Engineer: How does a small helical protein grip a surface where aromatic and aliphatic side chains alternate with polar groups that water already satisfies? That is the problem at this site on a transcriptional regulator from the Terrabacteria group.

The target sequence is: MNPKETVDLQRASQLLKLLGDKTRLTMMKLLSSHECCVCEFVGIFKMSQPAISQHLRKLRDIELVREERRGQWIFYSINSEHEDYLLIKSILDQLPGQDESINDLEKQGLRISCG

The starting 67-residue minibinder is: SREERFEAFYNFYKEKYEEIRRRYGERKSKDESFLEANELAQEKFPEMSEEDNRKASAELLREVLKQ

Here is the predicted structure of the unmutated complex.
Amino acid sequence: MNPKETVDLQRASQLLKLLGDKTRLTMMKLLSSHECCVCEFVGIFKMSQPAISQHLRKLRDIELVREERRGQWIFYSINSEHEDYLLIKSILDQLPGQDESINDLEKQGLRISCG
Amino acid sequence: SREERFEAFYNFYKEKYEEIRRRYGERKSKDESFLEANELAQEKFPEMSEEDNRKASAELLREVLKQ
């Protein structure tokens, strides 16, 4: 699938409804520049782990993110091969960066190494 | 007291996390073990707020990462 093509209106509506949640939108922005585990999102969002996992499941089910087990942790990353990636990227590029949230995790000793 | 209930919640959560790790080892990720332990802890201590849950989760994660 070529992600540079236009997005069907029904599909765009589904994606925008999914991203119309501030938590999921912020997760996507974080994942546009970082890989994160569920436990790290718990530290960022002031939410329970089951609530965080439910949000991530919604993003994974529509294939906006991928998960990959590395050692004893599961890492989430943005799916840049998603058929609607250019739409998603254009939205995310206009949102405020989230590096401060990652830096705060590191200061708290809660950042999980990607390696 | 509230502090005593929080401590009971944290200790139960940690105990279940460790129990799951012993039972499943590498068959479950640490993320999955945290989730399952947290769900059991919330069932046992339904009065704990979402903030208390997040604080306990961060504290347990910090302990796990020190190991």

Analyst: The binder meets the site mainly through its second and third helices. All structures and changes in binding here are computational predictions, not laboratory measurements. Each variant is built on the best design so far, the baseline, and compared with it.

Engineer: Take Phe34 to Met in helix 2 and Leu65 to Lys in helix 3. The phenylalanine touches target Cys39 and Trp73, the leucine target Leu110 and Ile112.

Analyst: The pair is predicted to be advantageous and becomes the baseline. Met34 keeps only target Cys39, Lys65 meets target Gly109, and binder Ala58 and Leu61 pick up target Leu110 and Ile112, respectively. Helix 3 may settle better, though neither substitution can take sole credit.

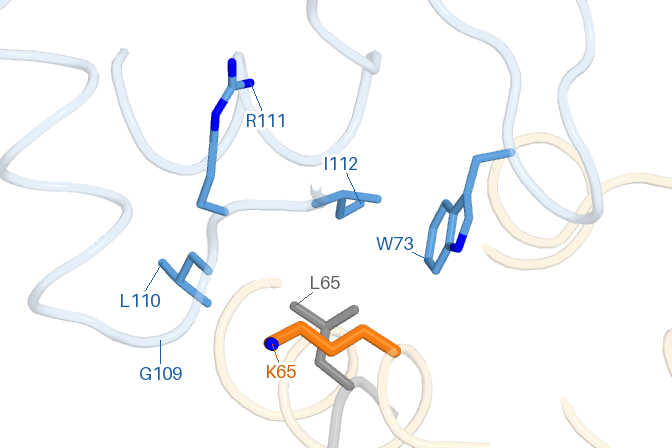
Leu65 to Lys, with the old side chain gray, the new one orange, and target residues including Trp73, Gly109 and Leu110 blue. These views use one predicted model apiece and draw its polar contacts as dashes; some don't hold up in repeat predictions, and the text doesn't count them.

Engineer: What about Lys30 to Tyr with Met34 to Tyr, both in helix 2? Lys30 lies against target Gln72 and Trp73, bonding backbone to backbone with the former, while Met34 touches target Cys39.

Analyst: The modelled interaction gets much weaker. No reliable binding arrangement emerges, so crowding by two neighboring rings is only a guess.

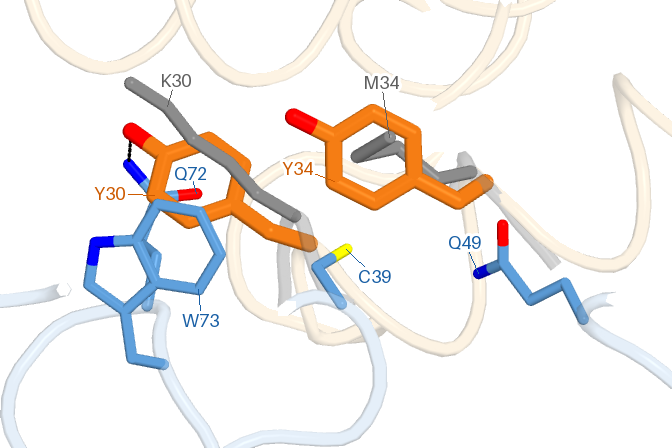
Lys30 to Tyr and Met34 to Tyr, near target Cys39, Gln72 and Trp73.

Engineer: And Asn38 to Phe in helix 2 with Val64 to Ile in helix 3? The originals touch target Pro50 and Trp73, respectively.

Analyst: This is predicted to be severely damaging. Both contacts survive, Phe38 adds target Ser48, and binder Lys65 gains hydrogen bonds to the target backbone, so the contacts don't explain the loss.

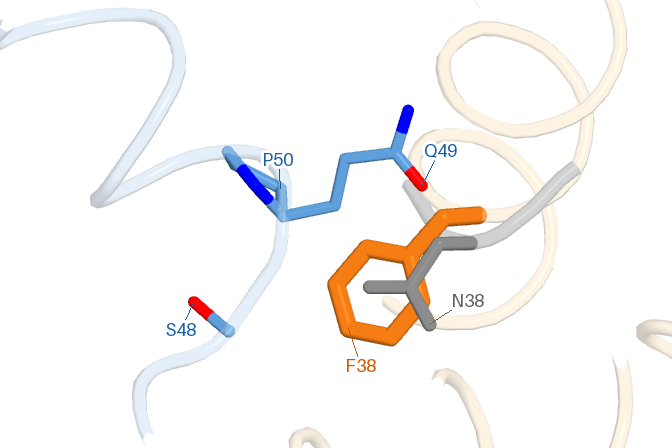
Asn38 to Phe, beside target Ser48, Gln49 and Pro50.

Engineer: Consider Asp31 to Tyr with Arg62 to Val. Early in helix 2, Asp31 touches target Trp73 and hydrogen-bonds to target Gln49 and Ile74. In helix 3, Arg62 touches target Leu110 and bonds to the backbone of target Gln108.

Analyst: The modelled interaction weakens sharply, and the binder's placement becomes uncertain. Lost side-chain hydrogen bonds at either position could be responsible.

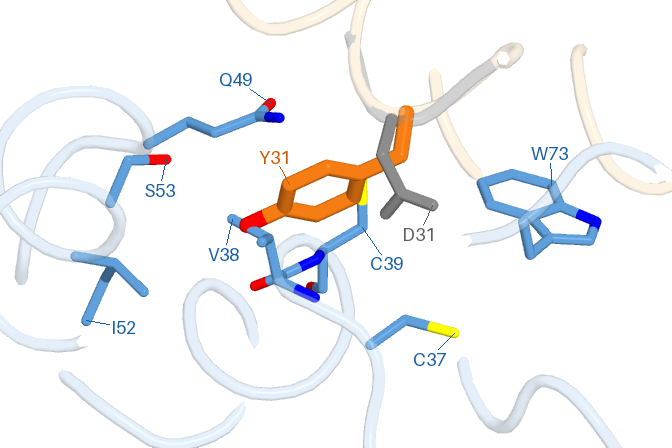
Asp31 to Tyr, superimposed on the baseline pose, near target Val38, Gln49 and Trp73.

Engineer: How does Lys30 to His fare alone, where the lysine meets target Gln72 and Trp73?

Analyst: It is predicted to be damaging. Histidine keeps both contacts and the backbone hydrogen bond, and small shifts elsewhere offer no clear cause.

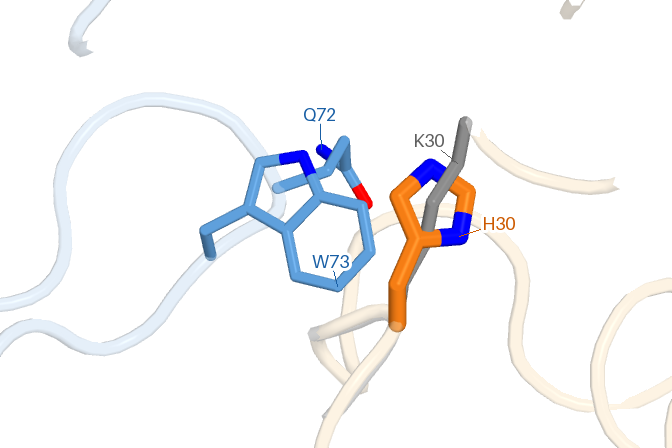
Lys30 to His, against target Gln72 and Trp73.

Engineer: What of Gln42 to Glu in helix 2? The glutamine only grazes target Ser48 and Pro50.

Analyst: The change is predicted to be tolerated, without benefit, so the baseline stands. Glutamate stays equally peripheral, probably leaving its charge in water.

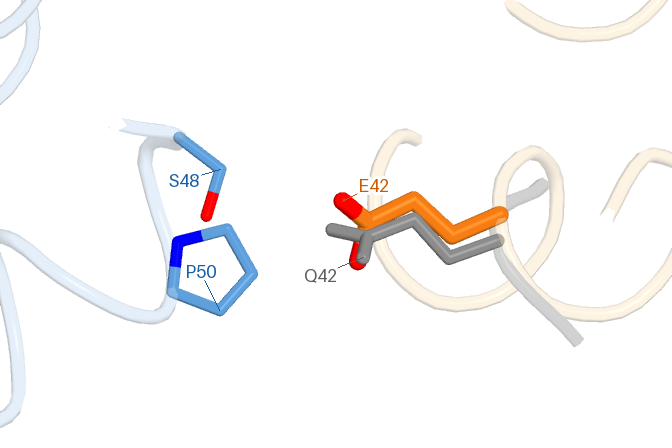
Gln42 to Glu, near target Ser48 and Pro50.

Engineer: Suppose Lys30 to Ala comes with Glu50 to Asp. Lys30 rests on target Gln72 and Trp73, and Glu50, in helix 3, hydrogen-bonds to the backbone of target Ser48.

Analyst: The modelled interaction gets weaker. Ala30 retains the lysine's partners, but Asp50 makes no lasting contact. Aspartate may be too short to reach, although the smaller surface of alanine could also matter.

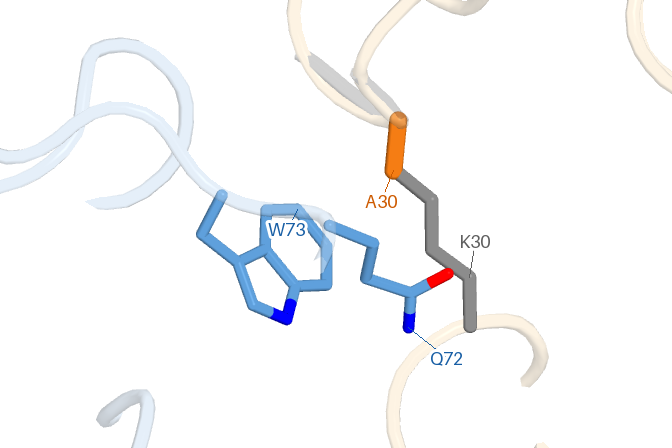
Lys30 to Ala, beside target Gln72 and Trp73.

Engineer: And Arg54 to Tyr in helix 3, where the arginine lies against target Lys46?

Analyst: That substitution is predicted to be advantageous and is carried forward. Tyrosine touches the same lysine. Plausibly it removes repulsion between positive charges while giving the lysine's carbon chain a flat surface to rest on.

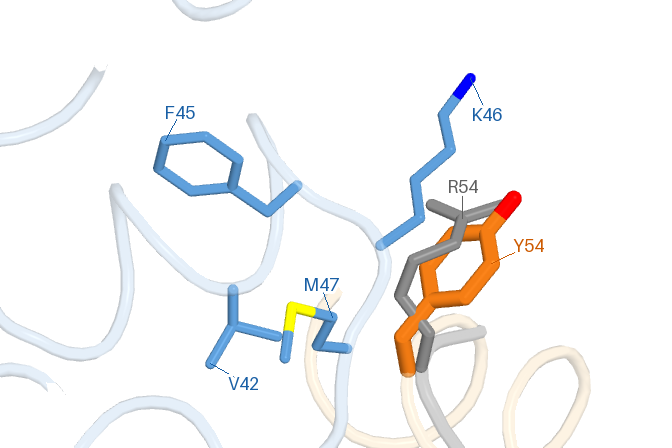
Arg54 to Tyr, among target Val42, Lys46 and Met47.

Engineer: What happens with Ala58 to Leu and Leu61 to Arg, both in helix 3? Ala58 touches target Leu110, and Leu61 sits among target Cys39, Trp73, Leu110 and Ile112.

Analyst: The modelled interaction gets far weaker. Leu58 shifts to target Val42 and Gly43, Arg61 keeps only target Cys39, and binder Arg62 loses its hydrogen bond. A charge in a nonpolar patch is the likely problem, though this variant doesn't isolate it.

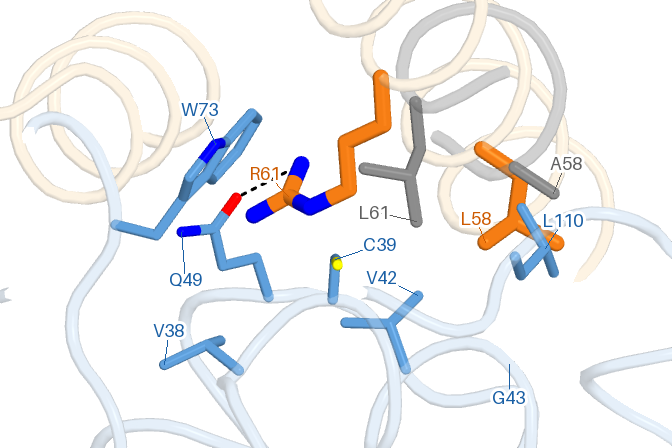
Leu61 to Arg and Ala58 to Leu, with target Cys39, Val42, Trp73 and Leu110.

Engineer: Take Asn38 to Gln and Glu39 to Met in helix 2. Asn38 now just brushes target Ser48, Gln49 and Pro50, while Glu39 rests on that proline.

Analyst: The modelled interaction gets stronger, and both join the baseline. Gln38 sits against target Pro50, which Met39 hardly reaches. Binder Gln42 also meets the proline, and binder Tyr54 adds target Met47, suggesting a benefit spread across neighboring positions.

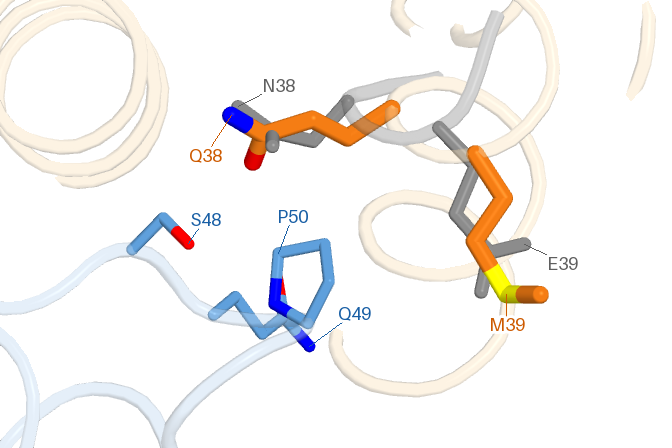
Asn38 to Gln and Glu39 to Met, around target Ser48, Gln49 and Pro50.

Engineer: How about Asp31 to Thr with Gln38 to Trp? Asp31 engages target Gln49, Trp73 and Ile74, and Gln38 touches target Pro50.

Analyst: Together they are predicted to be highly damaging. Thr31 keeps the hydrogen bonds but trades packing against target Trp73 for target Val38 and Ile74. Trp38 spans target Ser48 and Pro50, while binder Ser29, Leu35 and Gln42 each give up a partner. Either the lost charge or the added bulk might be at fault.

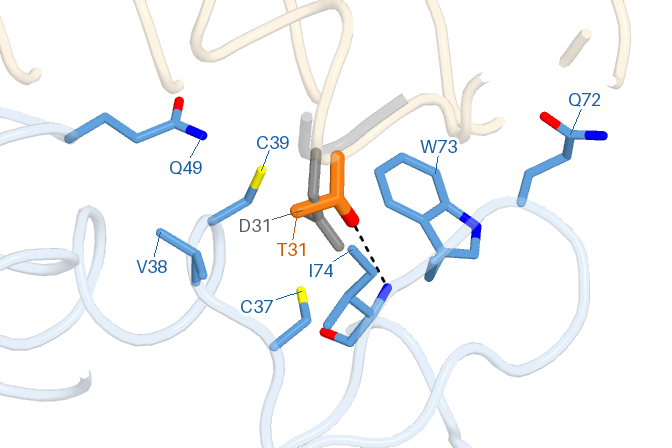
Asp31 to Thr, among target Val38, Gln49, Trp73 and Ile74.

Engineer: And Gln42 to Trp with Leu61 to Asp? Gln42 touches target Pro50, and Leu61 touches target Cys39, Trp73 and Leu110.

Analyst: The modelled interaction is much weaker, with no dependable pose. Burying a carboxylate in that nonpolar patch should be costly, but the tryptophan may contribute.

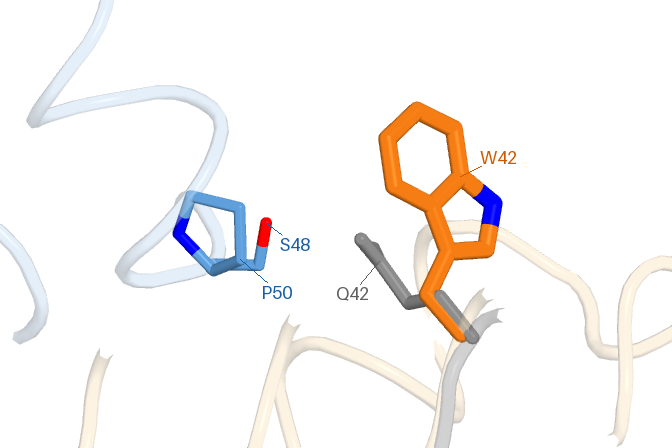
Gln42 to Trp, overlaid on the baseline pose, near target Ser48 and Pro50.

Engineer: What does Lys30 to Tyr do alone, at the contact with target Gln72 and Trp73?

Analyst: It is predicted to be tolerated, and the baseline keeps lysine. Tyrosine preserves the packing and the backbone bond. That casts suspicion on Met34 to Tyr in the earlier pair, although the baseline has since changed.

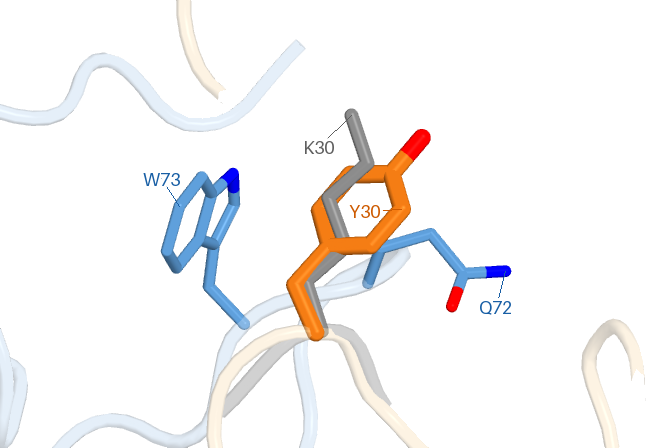
Lys30 to Tyr, against target Gln72 and Trp73.

Engineer: Consider Tyr54 to Asn with Ala58 to Leu. Tyr54 covers target Val42, Lys46 and Met47, while Ala58 skims target Val42 and Leu110.

Analyst: The modelled interaction is essentially unchanged, so neither is kept. Asn54 hydrogen-bonds to the backbone of target Val42 and Met47, and Leu58 meets target Val42 and Gly43, perhaps compensating for the lost ring. Since Leu58 is accommodated here, Arg61 looks the likelier culprit in their earlier pairing.

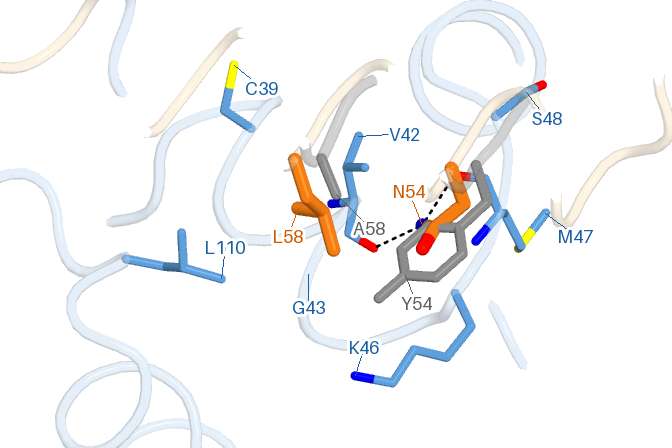
Tyr54 to Asn and Ala58 to Leu, near target Val42, Gly43, Lys46 and Met47.

Engineer: What about Gln42 to Glu now that the glutamine rests on target Pro50?

Analyst: Again it is predicted to be tolerated and isn't carried forward. Glutamate only grazes target Ser48 and Pro50, while binder Met39 moves against the proline, possibly making up the difference.

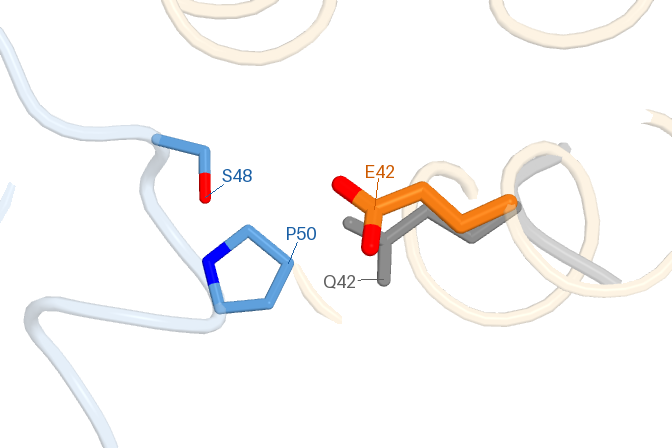
Gln42 to Glu, beside target Ser48 and Pro50.

Engineer: And Met34 to Leu with Leu61 to Ile? Both originals touch target Cys39 and Trp73, and Leu61 also reaches target Leu110.

Analyst: The modelled interaction gets stronger, making this the baseline. Leu34 takes target Trp73, while Ile61 takes target Cys39, Val42 and Leu110, and binder Lys65 gains the tryptophan. The two branched side chains may divide the patch more snugly, though their separate effects are unknown.

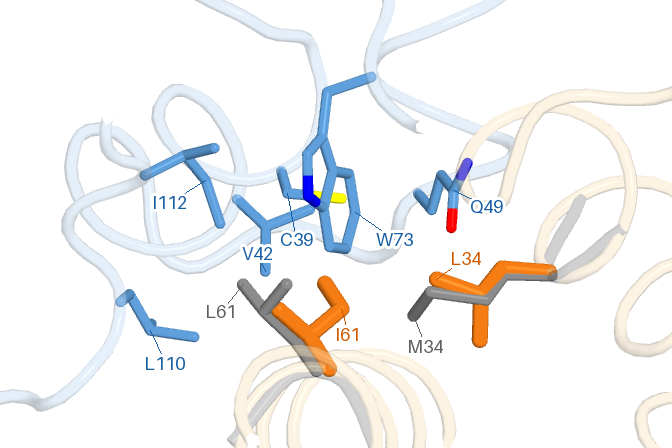
Leu61 to Ile and Met34 to Leu, with target Cys39, Val42, Trp73 and Leu110.

Engineer: What comes of Tyr13 to Ser in helix 1 with Leu35 to Asn in helix 2? Tyr13 scarcely reaches target Gln49, whereas Leu35 lies across target Gln49, Pro50 and Ser53.

Analyst: The pair is predicted to be damaging. Ser13 has no stable contact, Asn35 exchanges the leucine's packing for a hydrogen bond to target Ser53, and binder Glu50 loses a bond to target Ser48. The new polar contacts may not repay those losses, and removing Tyr13 could also unsettle the binder.

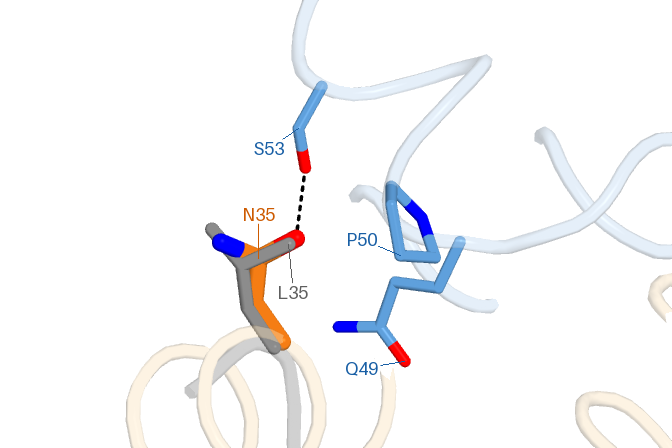
Leu35 to Asn, beside target Gln49, Pro50 and Ser53.

Engineer: Which design comes out best overall?

Analyst: The one carrying Phe34 to Leu, Asn38 to Gln, Glu39 to Met, Arg54 to Tyr, Leu61 to Ile and Leu65 to Lys. Its modelled interaction is far stronger than the starting design's, and its interface is predicted with confidence.

Its sequence is: SREERFEAFYNFYKEKYEEIRRRYGERKSKDESLLEAQMLAQEKFPEMSEEDNYKASAELIREVKKQ

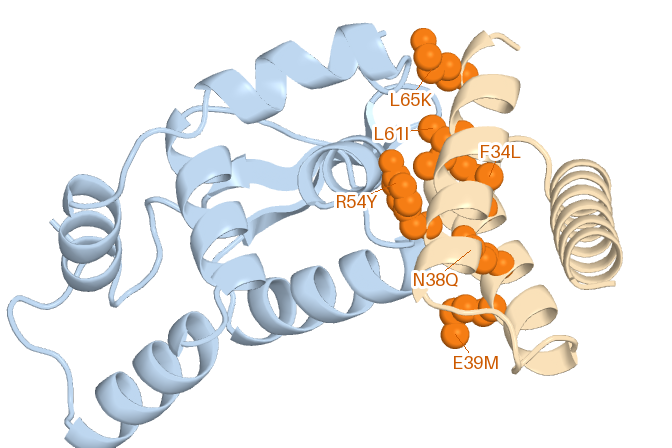
The whole final complex, with the target pale blue, the binder pale orange, and side chains that differ from the start as orange spheres.

Engineer: So what does this target want from a binder?

Analyst: The predictions favor medium-sized aliphatic side chains at the center: binder Leu34 and Ile61 over target Cys39, Val42, Trp73 and Leu110, and binder Leu35 against target Pro50. Beside target Lys46, they favor an uncharged residue such as Tyr54 over arginine.

Around that center, the favored binder keeps hydrogen bonds to the target backbone from Asp31, Glu50, Arg62 and the main chain of residue 30, where lysine or tyrosine serves better than histidine. Its Gln38 and Lys65 line the edges, and its position 42 accepts glutamine or glutamate.

The predictions argue against a charge at binder position 61, large rings at 38, tyrosine at 34 and replacing Asp31, although each of those warnings rests on paired substitutions.